# Mutating a nanobody against a PqqD family protein

Our target was a PqqD family protein from Motilibacter, and the sequence we used may be just one domain of it.

Target sequence: MRIRSDGLAARSFDAETVVLDLEKSQYLTLNETGSLLYELLRQERTMDELVDAVVAEYNVDRVIAMRDVEAFVGSLREHGLLTGSDVLA

The binder was a nanobody of 114 residues, numbered here sequentially along the chain rather than by an antibody scheme.

Starting nanobody: QVQLVESGGGLVQAEGSLRLSCLVSGDISGYNGEGWYRQAPGKQREFVARIYSSGVTFYADSVRGRFTISKDNSKKTLYLQMGSLQPEDTAVYYCRLKDRRPYWGQGTQVTVSS

Predicted structure:
């Protein structure tokens, strides 16, 4: 899975990110964790890679990280920001 | 049974501010992606803002920089802070949440005079 490459403009400051979506006429705000995941998803990633990155960066329980990553990915899917494969091992 | 009650609407002058509230009551164990929608006379209901448990918020471009969605889980209340209001923001505002199925409030009228 990865984030759509066209029609998005992002700016980051203070570990937060604002993304303008010209294709869907919406914008989103990302906290520190969301900003990390957004940057990773500029390239094709699996759920395991995303979860591993969150565990490594924040030293959190993997079950908690998986729940948070799934919620984040789900929000991006619901708002039409994802392309590529849904899940890779 | 789940009930959503919006409040905080009213008449306000252009460039003014309002804060909408949506009180969630009933037997609901978990929900995500709760949000605000609005419907102006003669138009279809449109998305305004949504908040996720991950901390991500989404907004329609038409409200960029003017509206802020937030929630207080201890009070079971969803908020929409509306600033720099314009006549085009005049609509009935609805809160929505989804557990097993979507739930809608009855709406609160917002009227912005020039």
């Amino acid at each position: 899975m990865r984030i759509r490459s066209d029609g998005l403009a992002a700016r980051s400051f203070d570990a937060e990110t604002v993304v303008l979506d010209l294709e869907k006429s919406q914008y989103l705000t990302l906290n520190e964790t969301g900003s990390l995941l957004y940057e990773l998803l500029r390239q094709e990633r699996t759920m395991d890679e995303l979860v591993d990155a969150v565990v490594a960066e924040y030293n959190v329980d993997r079950v908690i990280a998986m729940r948070d990553v799934e919620a984040f990915v789900g929000s991006l899917r619901e708002h039409g920001l994802l392309t590529g494969s849904d899940v890779l091992a | 049974q789940v009930q959503l009650v919006e409040s905080g609407g009213g008449l306000v002058q252009a460039e003014g501010s309002l804060r909408l509230s949506c009180l969630v009551s009933g037997d609901i164990s978990g929900y995500n992606g709760e949000g605000w929608y609005r419907q102006a006379p003669g138009k279809q209901r449109e998305f305004v803002a949504r908040i996720y448990s991950s901390g991500v918020t989404f907004y329609a471009d038409s409200v960029r920089g003017r509206f802020t969605i937030s929630k207080d889980n201890s009070k079971k209340t969803l908020y929409l802070q509306m600033g720099s209001l314009q006549p085009e923001d005049t609509a009935v505002y609805y809160c929505r949440l989804k557990d097993r199925r979507p739930y809608w409030g009855q709406g609160t009228q917002v009227t912005v005079s020039s």

The site had a strand side and a helical side. The target's S25 to L30 offered an exposed strand edge, leading into a loop at N31. Beside it lay a helical surface that included A71, F72, S75, L76, E78 and H79. The starting nanobody paired its CDR2 backbone with the strand and laid CDR2 side chains against the helix, with some help from the framework.

Keep in mind that every structure and binding effect here was computed, not measured. Each mutant was built on the best design so far, which we will call the baseline, and compared with it.

## 1. F58S

We began in CDR2 with F58S, which ranked far worse than the starting design. The phenylalanine had bridged the two sides of the site, resting against the target's L28, S75, H79 and L81. With serine, no reliable complex could be modelled. Presumably such a small, polar side chain left that largely hydrophobic patch uncovered.

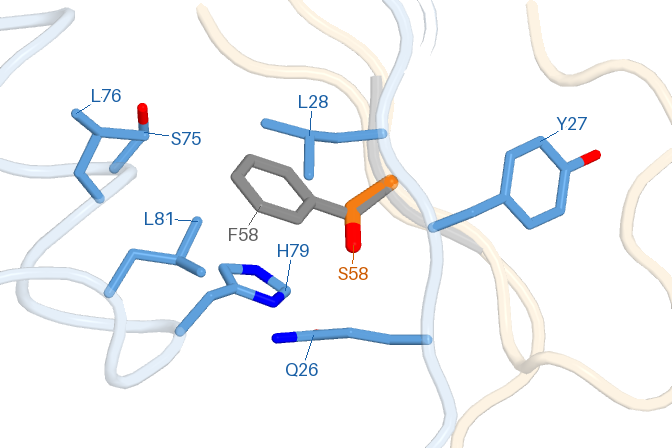
F58S is laid onto the starting pose near the target's L28, S75, H79 and L81, with the old side chain gray, the new one orange and target residues blue. Only one of the repeated predictions is pictured each time, with dashes for its possible hydrogen bonds; some don't hold up in repeat predictions, and the text doesn't count them.

## 2. Y52W+S53G+S54N+V56I

Y52W+S53G+S54N+V56I, all in CDR2, underperformed badly in silico. In the baseline, Y52 hydrogen-bonded to the target's E78 and H79, while S53 only grazed A71. S54 made a backbone hydrogen bond to the target's N31, and V56 sat against L28, L30 and F72. The mutant had no trustworthy pose, and we could not single out a responsible mutation.

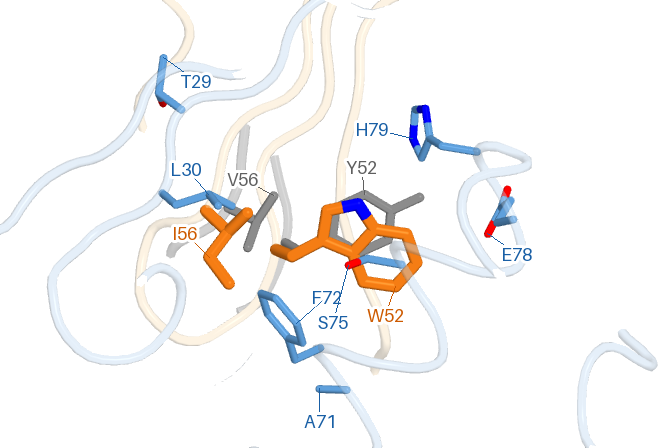
Y52W and V56I are shown with the target's L30, F72, S75, E78 and H79.

## 3. V56I+T57L

With V56I+T57L, predicted affinity was essentially unchanged, so the baseline stayed. Isoleucine touched the same target residues as valine had: L28, L30 and F72. Leucine gave up the threonine's additional hydrogen bond to the target's T29 but kept the backbone pairing. That suggested the main chain mattered more than the side chain at position 57.

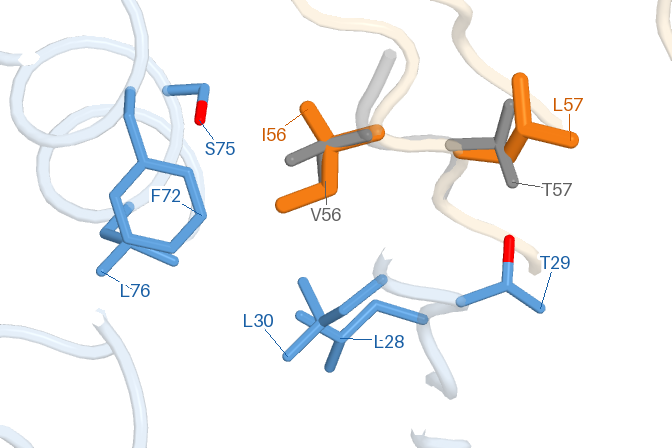
V56I+T57L is shown beside the target's L28, T29, L30 and F72.

## 4. Y52F+Y59N

Y52F+Y59N ranked far worse. Phenylalanine lacked the hydroxyl that Y52 could offer the target's E78 and H79, and asparagine removed the ring that Y59 had laid against the target's Y27. Either loss could have mattered, but the placement of the mutant was too uncertain to tell.

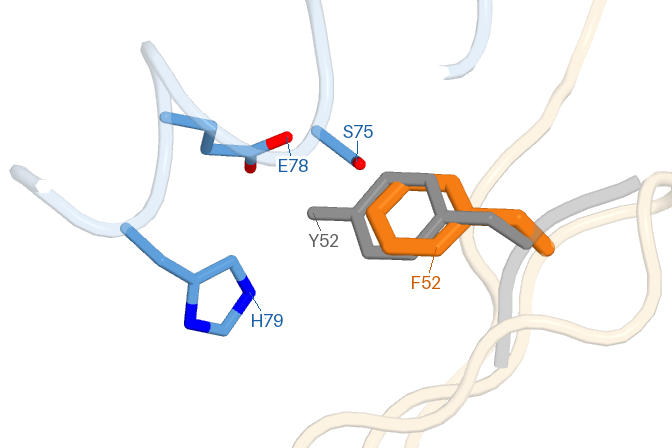
Y52F is laid onto the starting pose next to the target's S75, E78 and H79.

## 5. Y52N+S54Y+V56L+Y59E

For Y52N+S54Y+V56L+Y59E, predicted affinity was much lower. The mutant replaced both tyrosines, put a bulky ring where the binder's S54 had met the target's F72, and reshaped the side chain facing L28 and L30. No dependable pose emerged, so this told us little about any one position.

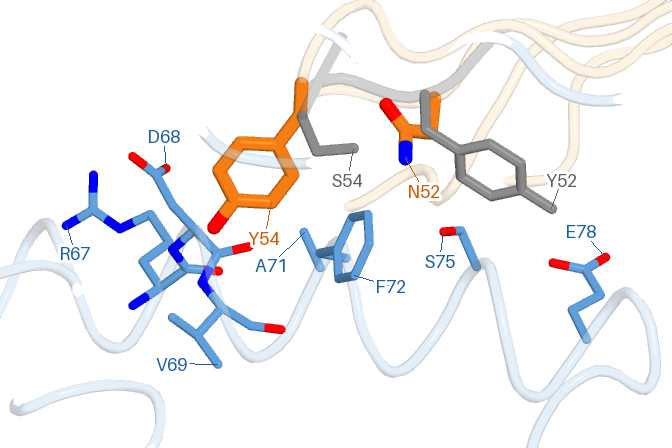
S54Y and Y52N are overlaid on the starting pose near the target's D68, A71, F72 and S75.

## 6. Y59Q

Y59Q underperformed the baseline in silico. The binder's Y59 had both paired with the backbone of the target's Y27 and packed against that residue. Glutamine could in principle keep the backbone bond, yet the complex was no longer modelled with confidence. The likely inference was that the aromatic ring helped hold the strands together.

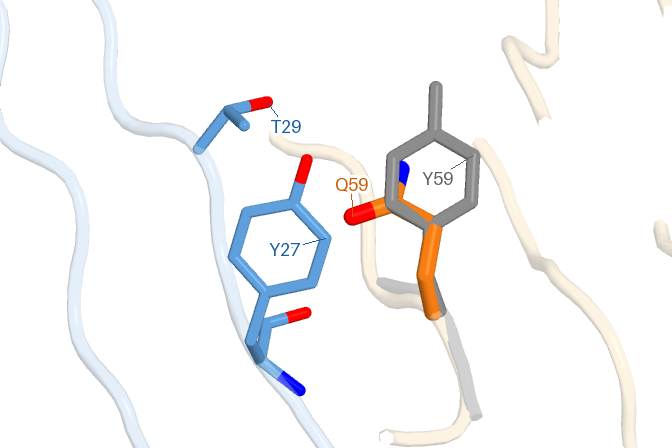
Y59Q is shown with the target's Y27 and T29.

## 7. T57A+F58I

Next came T57A+F58I, and it ranked far worse. Alanine removed the threonine hydroxyl near the target's T29, and isoleucine replaced the flat ring lying across L28, S75, H79 and L81. There was no credible pose to inspect. Since the threonine had seemed dispensable in mutant 3, position 58 was the likelier cause, though it was not isolated.

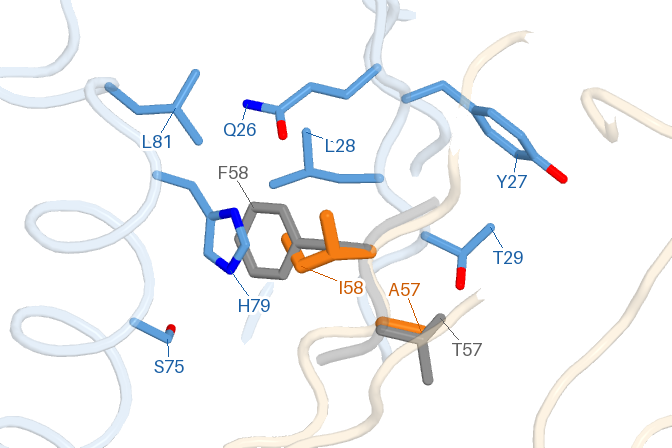
T57A+F58I is shown with the target's L28, T29, S75, H79 and L81.

## 8. R50N

R50N, in CDR2, outperformed the starting design in silico by a wide margin. Arginine had formed a salt bridge with the target's E78, besides hydrogen-bonding to and packing against H79. Asparagine kept both interactions with H79, and R96 in the binder's CDR3 took over the salt bridge. A backbone bond from framework G65 to the target's Y27 disappeared.

Why might a shorter side chain help? Perhaps it fitted more comfortably against the helix while another arginine satisfied the charge. This mutant became the baseline.

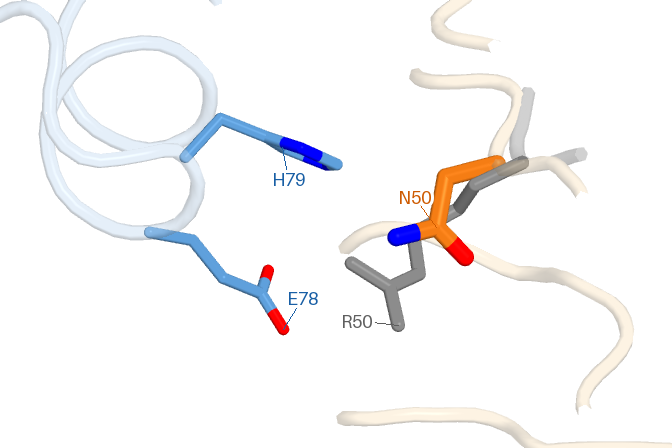
R50N is shown facing the target's E78 and H79.

## 9. Y52N+V56M

On the new baseline, Y52N+V56M had much lower predicted affinity. Asparagine hydrogen-bonded to the target's S75 but gave up the tyrosine's contacts with E78 and H79. Methionine shifted the packing at position 56 from the target's L28 and L30 to L30 and F72, while the binder's S54 lost touch with F72. The pair alone could not show which loss mattered.

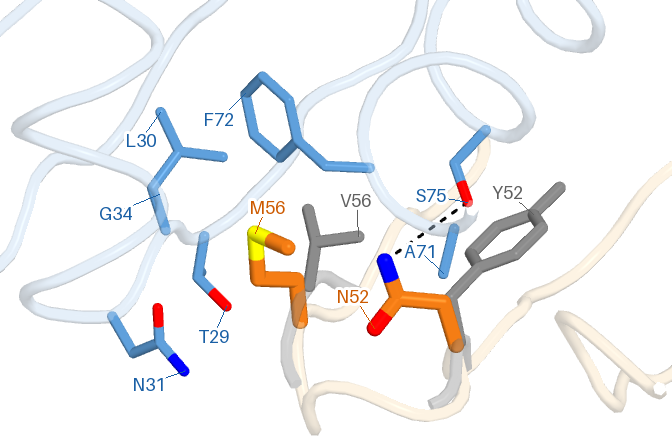
Y52N+V56M is shown among the target's L30, A71, F72 and S75.

## 10. V56M

V56M by itself also ranked far worse. Again methionine reached the target's F72 and let go of L28, so the longer side chain seemed to fit poorly among these particular neighbours. This mutation was enough to account for the previous result, which left the effect of Y52N open.

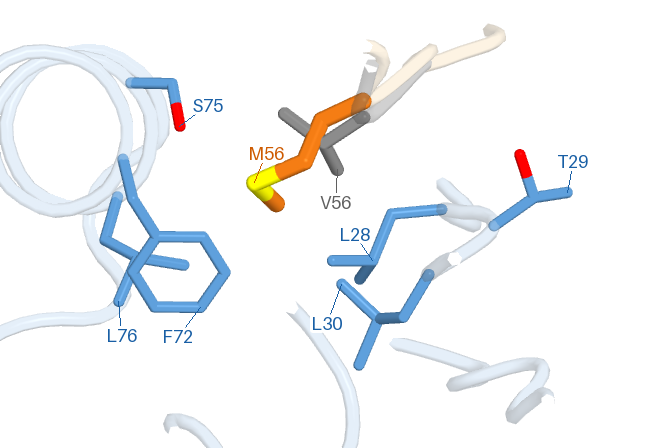
V56M is shown with the target's L28, L30 and F72.

## 11. G33N+S54G

G33N+S54G raised the predicted affinity. In CDR1, the new N33 hydrogen-bonded to the target's E78, where glycine had made no lasting contact. Position 54 lost its packing on the target's A71 and F72 and its bond to N31, but the neighbouring G55 now paired with the N31 backbone. The binder's V56 gained contact with F72 and its F58 with Q26, while T57 lost its additional bond to T29.

Glycine may have let the loop settle closer, although the credit could not be divided. Both mutations were carried forward.

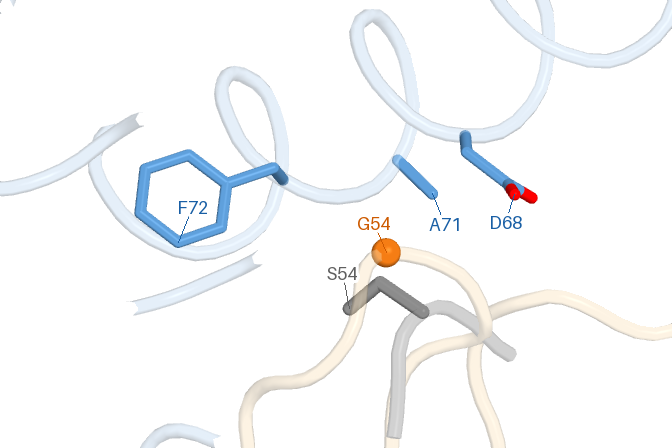
S54G is shown near the target's D68, A71 and F72.

## 12. N32D+G54R+F58L+Y59H

N32D+G54R+F58L+Y59H underperformed heavily in silico. It put a charge on the CDR1 residue that touched the target's A71, and a long arginine where glycine had skimmed G34, L37 and the nearby helix. It also changed the rings resting on the target's L28 and Y27. Crowding and lost packing were both plausible, but no reliable pose was available to distinguish them.

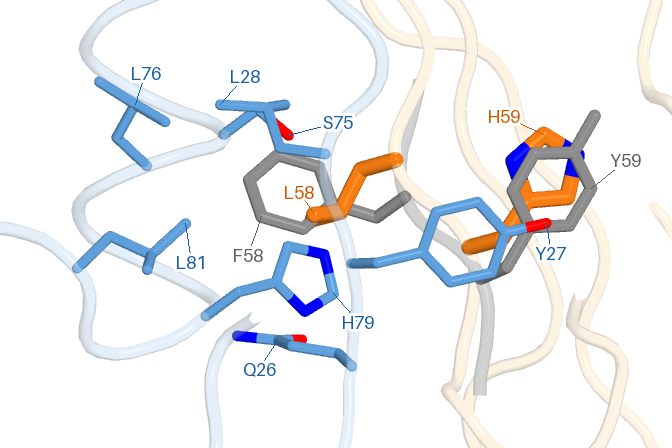
F58L and Y59H are shown with the target's Y27, L28, H79 and L81.

## 13. F58I

Taken alone, F58I ranked far worse than the baseline. Isoleucine still touched the target's Q26, L28 and H79, but no longer reached S75 or L81. The binder's N50 also lost its hold on H79. With Y52 still in place, the smaller side chain apparently left the helix poorly matched.

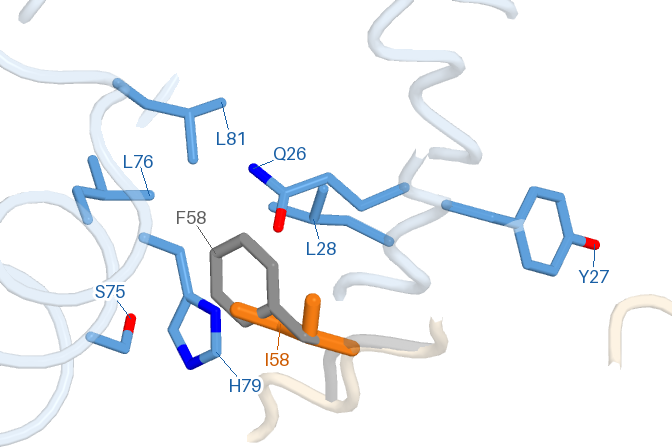
F58I is shown with the target's Q26, L28, S75, H79 and L81.

## 14. Y52N+F58I

Y52N+F58I outperformed the baseline in silico and replaced it. N52 traded the tyrosine's bonds to the target's E78 and H79 for bonds to S75 and the backbone of A71, and I58 now reached S75. The binder's N33 moved its bond from E78 to the A71 backbone, S53 bonded to D68, and V56 touched L76. The binder's N50 again lost H79.

Notice that only Y52N separated this mutant from the previous one. Shrinking position 52 probably allowed a different seating against the helix, one that suited isoleucine at 58.

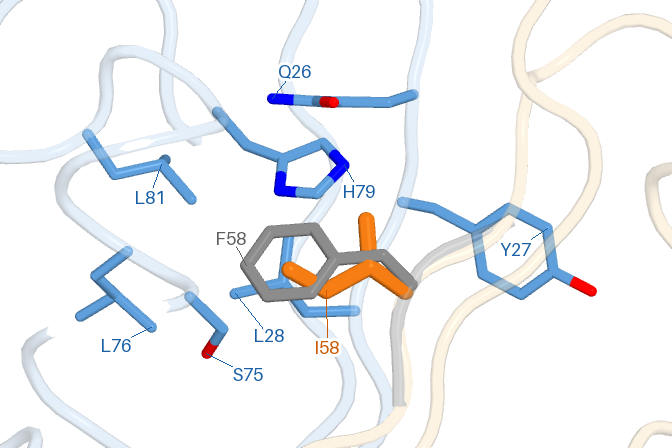
F58I is shown among the target's Q26, L28, S75 and H79.

## 15. Y31M+V56M+T57Q+K98M

Predicted affinity was higher with Y31M+V56M+T57Q+K98M, and all four mutations entered the baseline. M56 kept the valine's contacts with the target's L28, L30, F72 and L76, and added S75. Q57 restored an additional hydrogen bond to T29. Neither M31 in CDR1 nor M98 in CDR3 touched the target consistently, so the contacts did not explain their roles.

The binder's N50 gained a bond to the target's S75, and G54 paired with the G34 backbone. Meanwhile, the binder's N33 and N52 lost their bonds to A71, and I58 left S75. Unlike in mutant 10, methionine at 56 kept L28, perhaps because its smaller neighbours left room, but no single mutation could claim the gain.

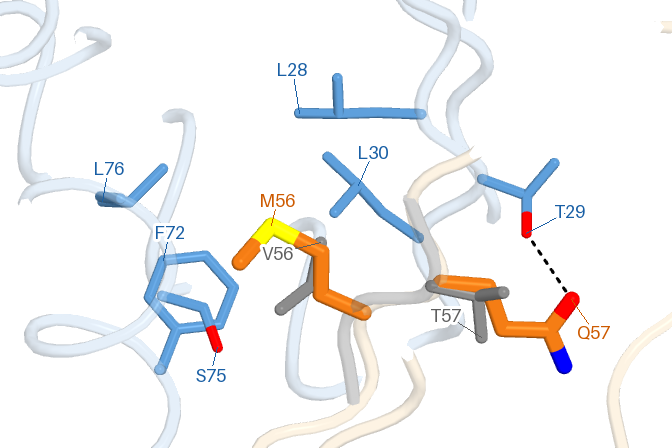
V56M and T57Q are shown with the target's L28, T29, L30, F72, S75 and L76.

## 16. N50A

N50A ranked far worse. Alanine could not make the asparagine's hydrogen bond to the target's S75 and only brushed H79. The backbone bond between the binder's G54 and the target's G34 went too, suggesting that N50 helped position the whole loop.

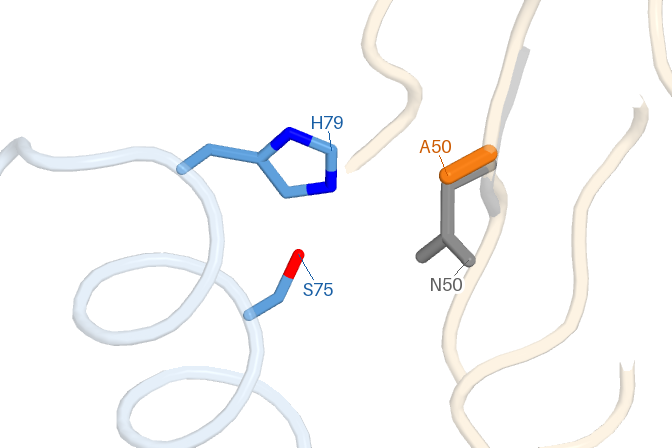
N50A is shown beside the target's S75 and H79.

## What this target asked of a binder

The best design was mutant 15, which ranked far better than the start and had a confidently predicted interface. It carried Y31M+G33N+R50N+Y52N+S54G+V56M+T57Q+F58I+K98M.

Final nanobody: QVQLVESGGGLVQAEGSLRLSCLVSGDISGMNNEGWYRQAPGKQREFVANINSGGMQIYADSVRGRFTISKDNSKKTLYLQMGSLQPEDTAVYYCRLMDRRPYWGQGTQVTVSS

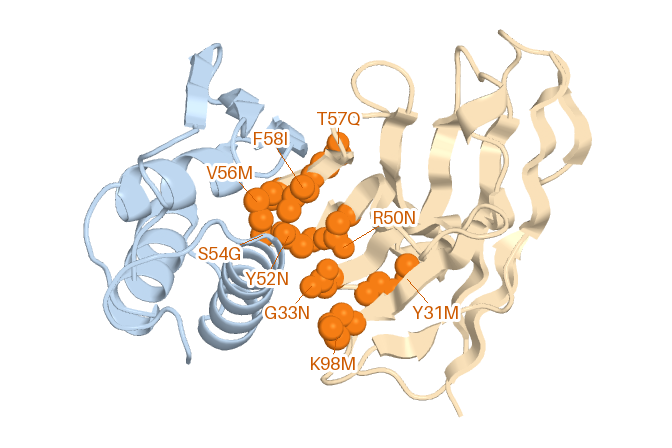
The whole final complex is shown with the target pale blue, the binder pale orange and side chains that differ from the start as orange spheres.

So what did the predictions favor? Along the strand, they favored backbone pairing from binder positions 55, 57, 59 and 61 to the target's N31, T29, Y27 and S25. Position 57 appeared tolerant of different side chains, whereas 59 did best with tyrosine against the target's Y27. In the middle, they favored hydrophobic side chains at 56 and 58, covering the target's L28, L30, F72, L76 and H79.

Against the helices, the favored design was compact and polar. Asparagines at 50 and 52 bonded to the target's S75, serine at 53 bonded to D68, and glycine at 54 approached G34. The binder's R96 supplied the positive charge for E78.

The predictions argued against serine at 58, glutamine at 59, and either arginine or alanine at 50. Bulky residues at 54 looked risky, though they were never tested alone. Above all, neighbours had to be chosen together: I58 and M56 each lowered predicted affinity when introduced alone beside Y52, yet both belonged to the best design.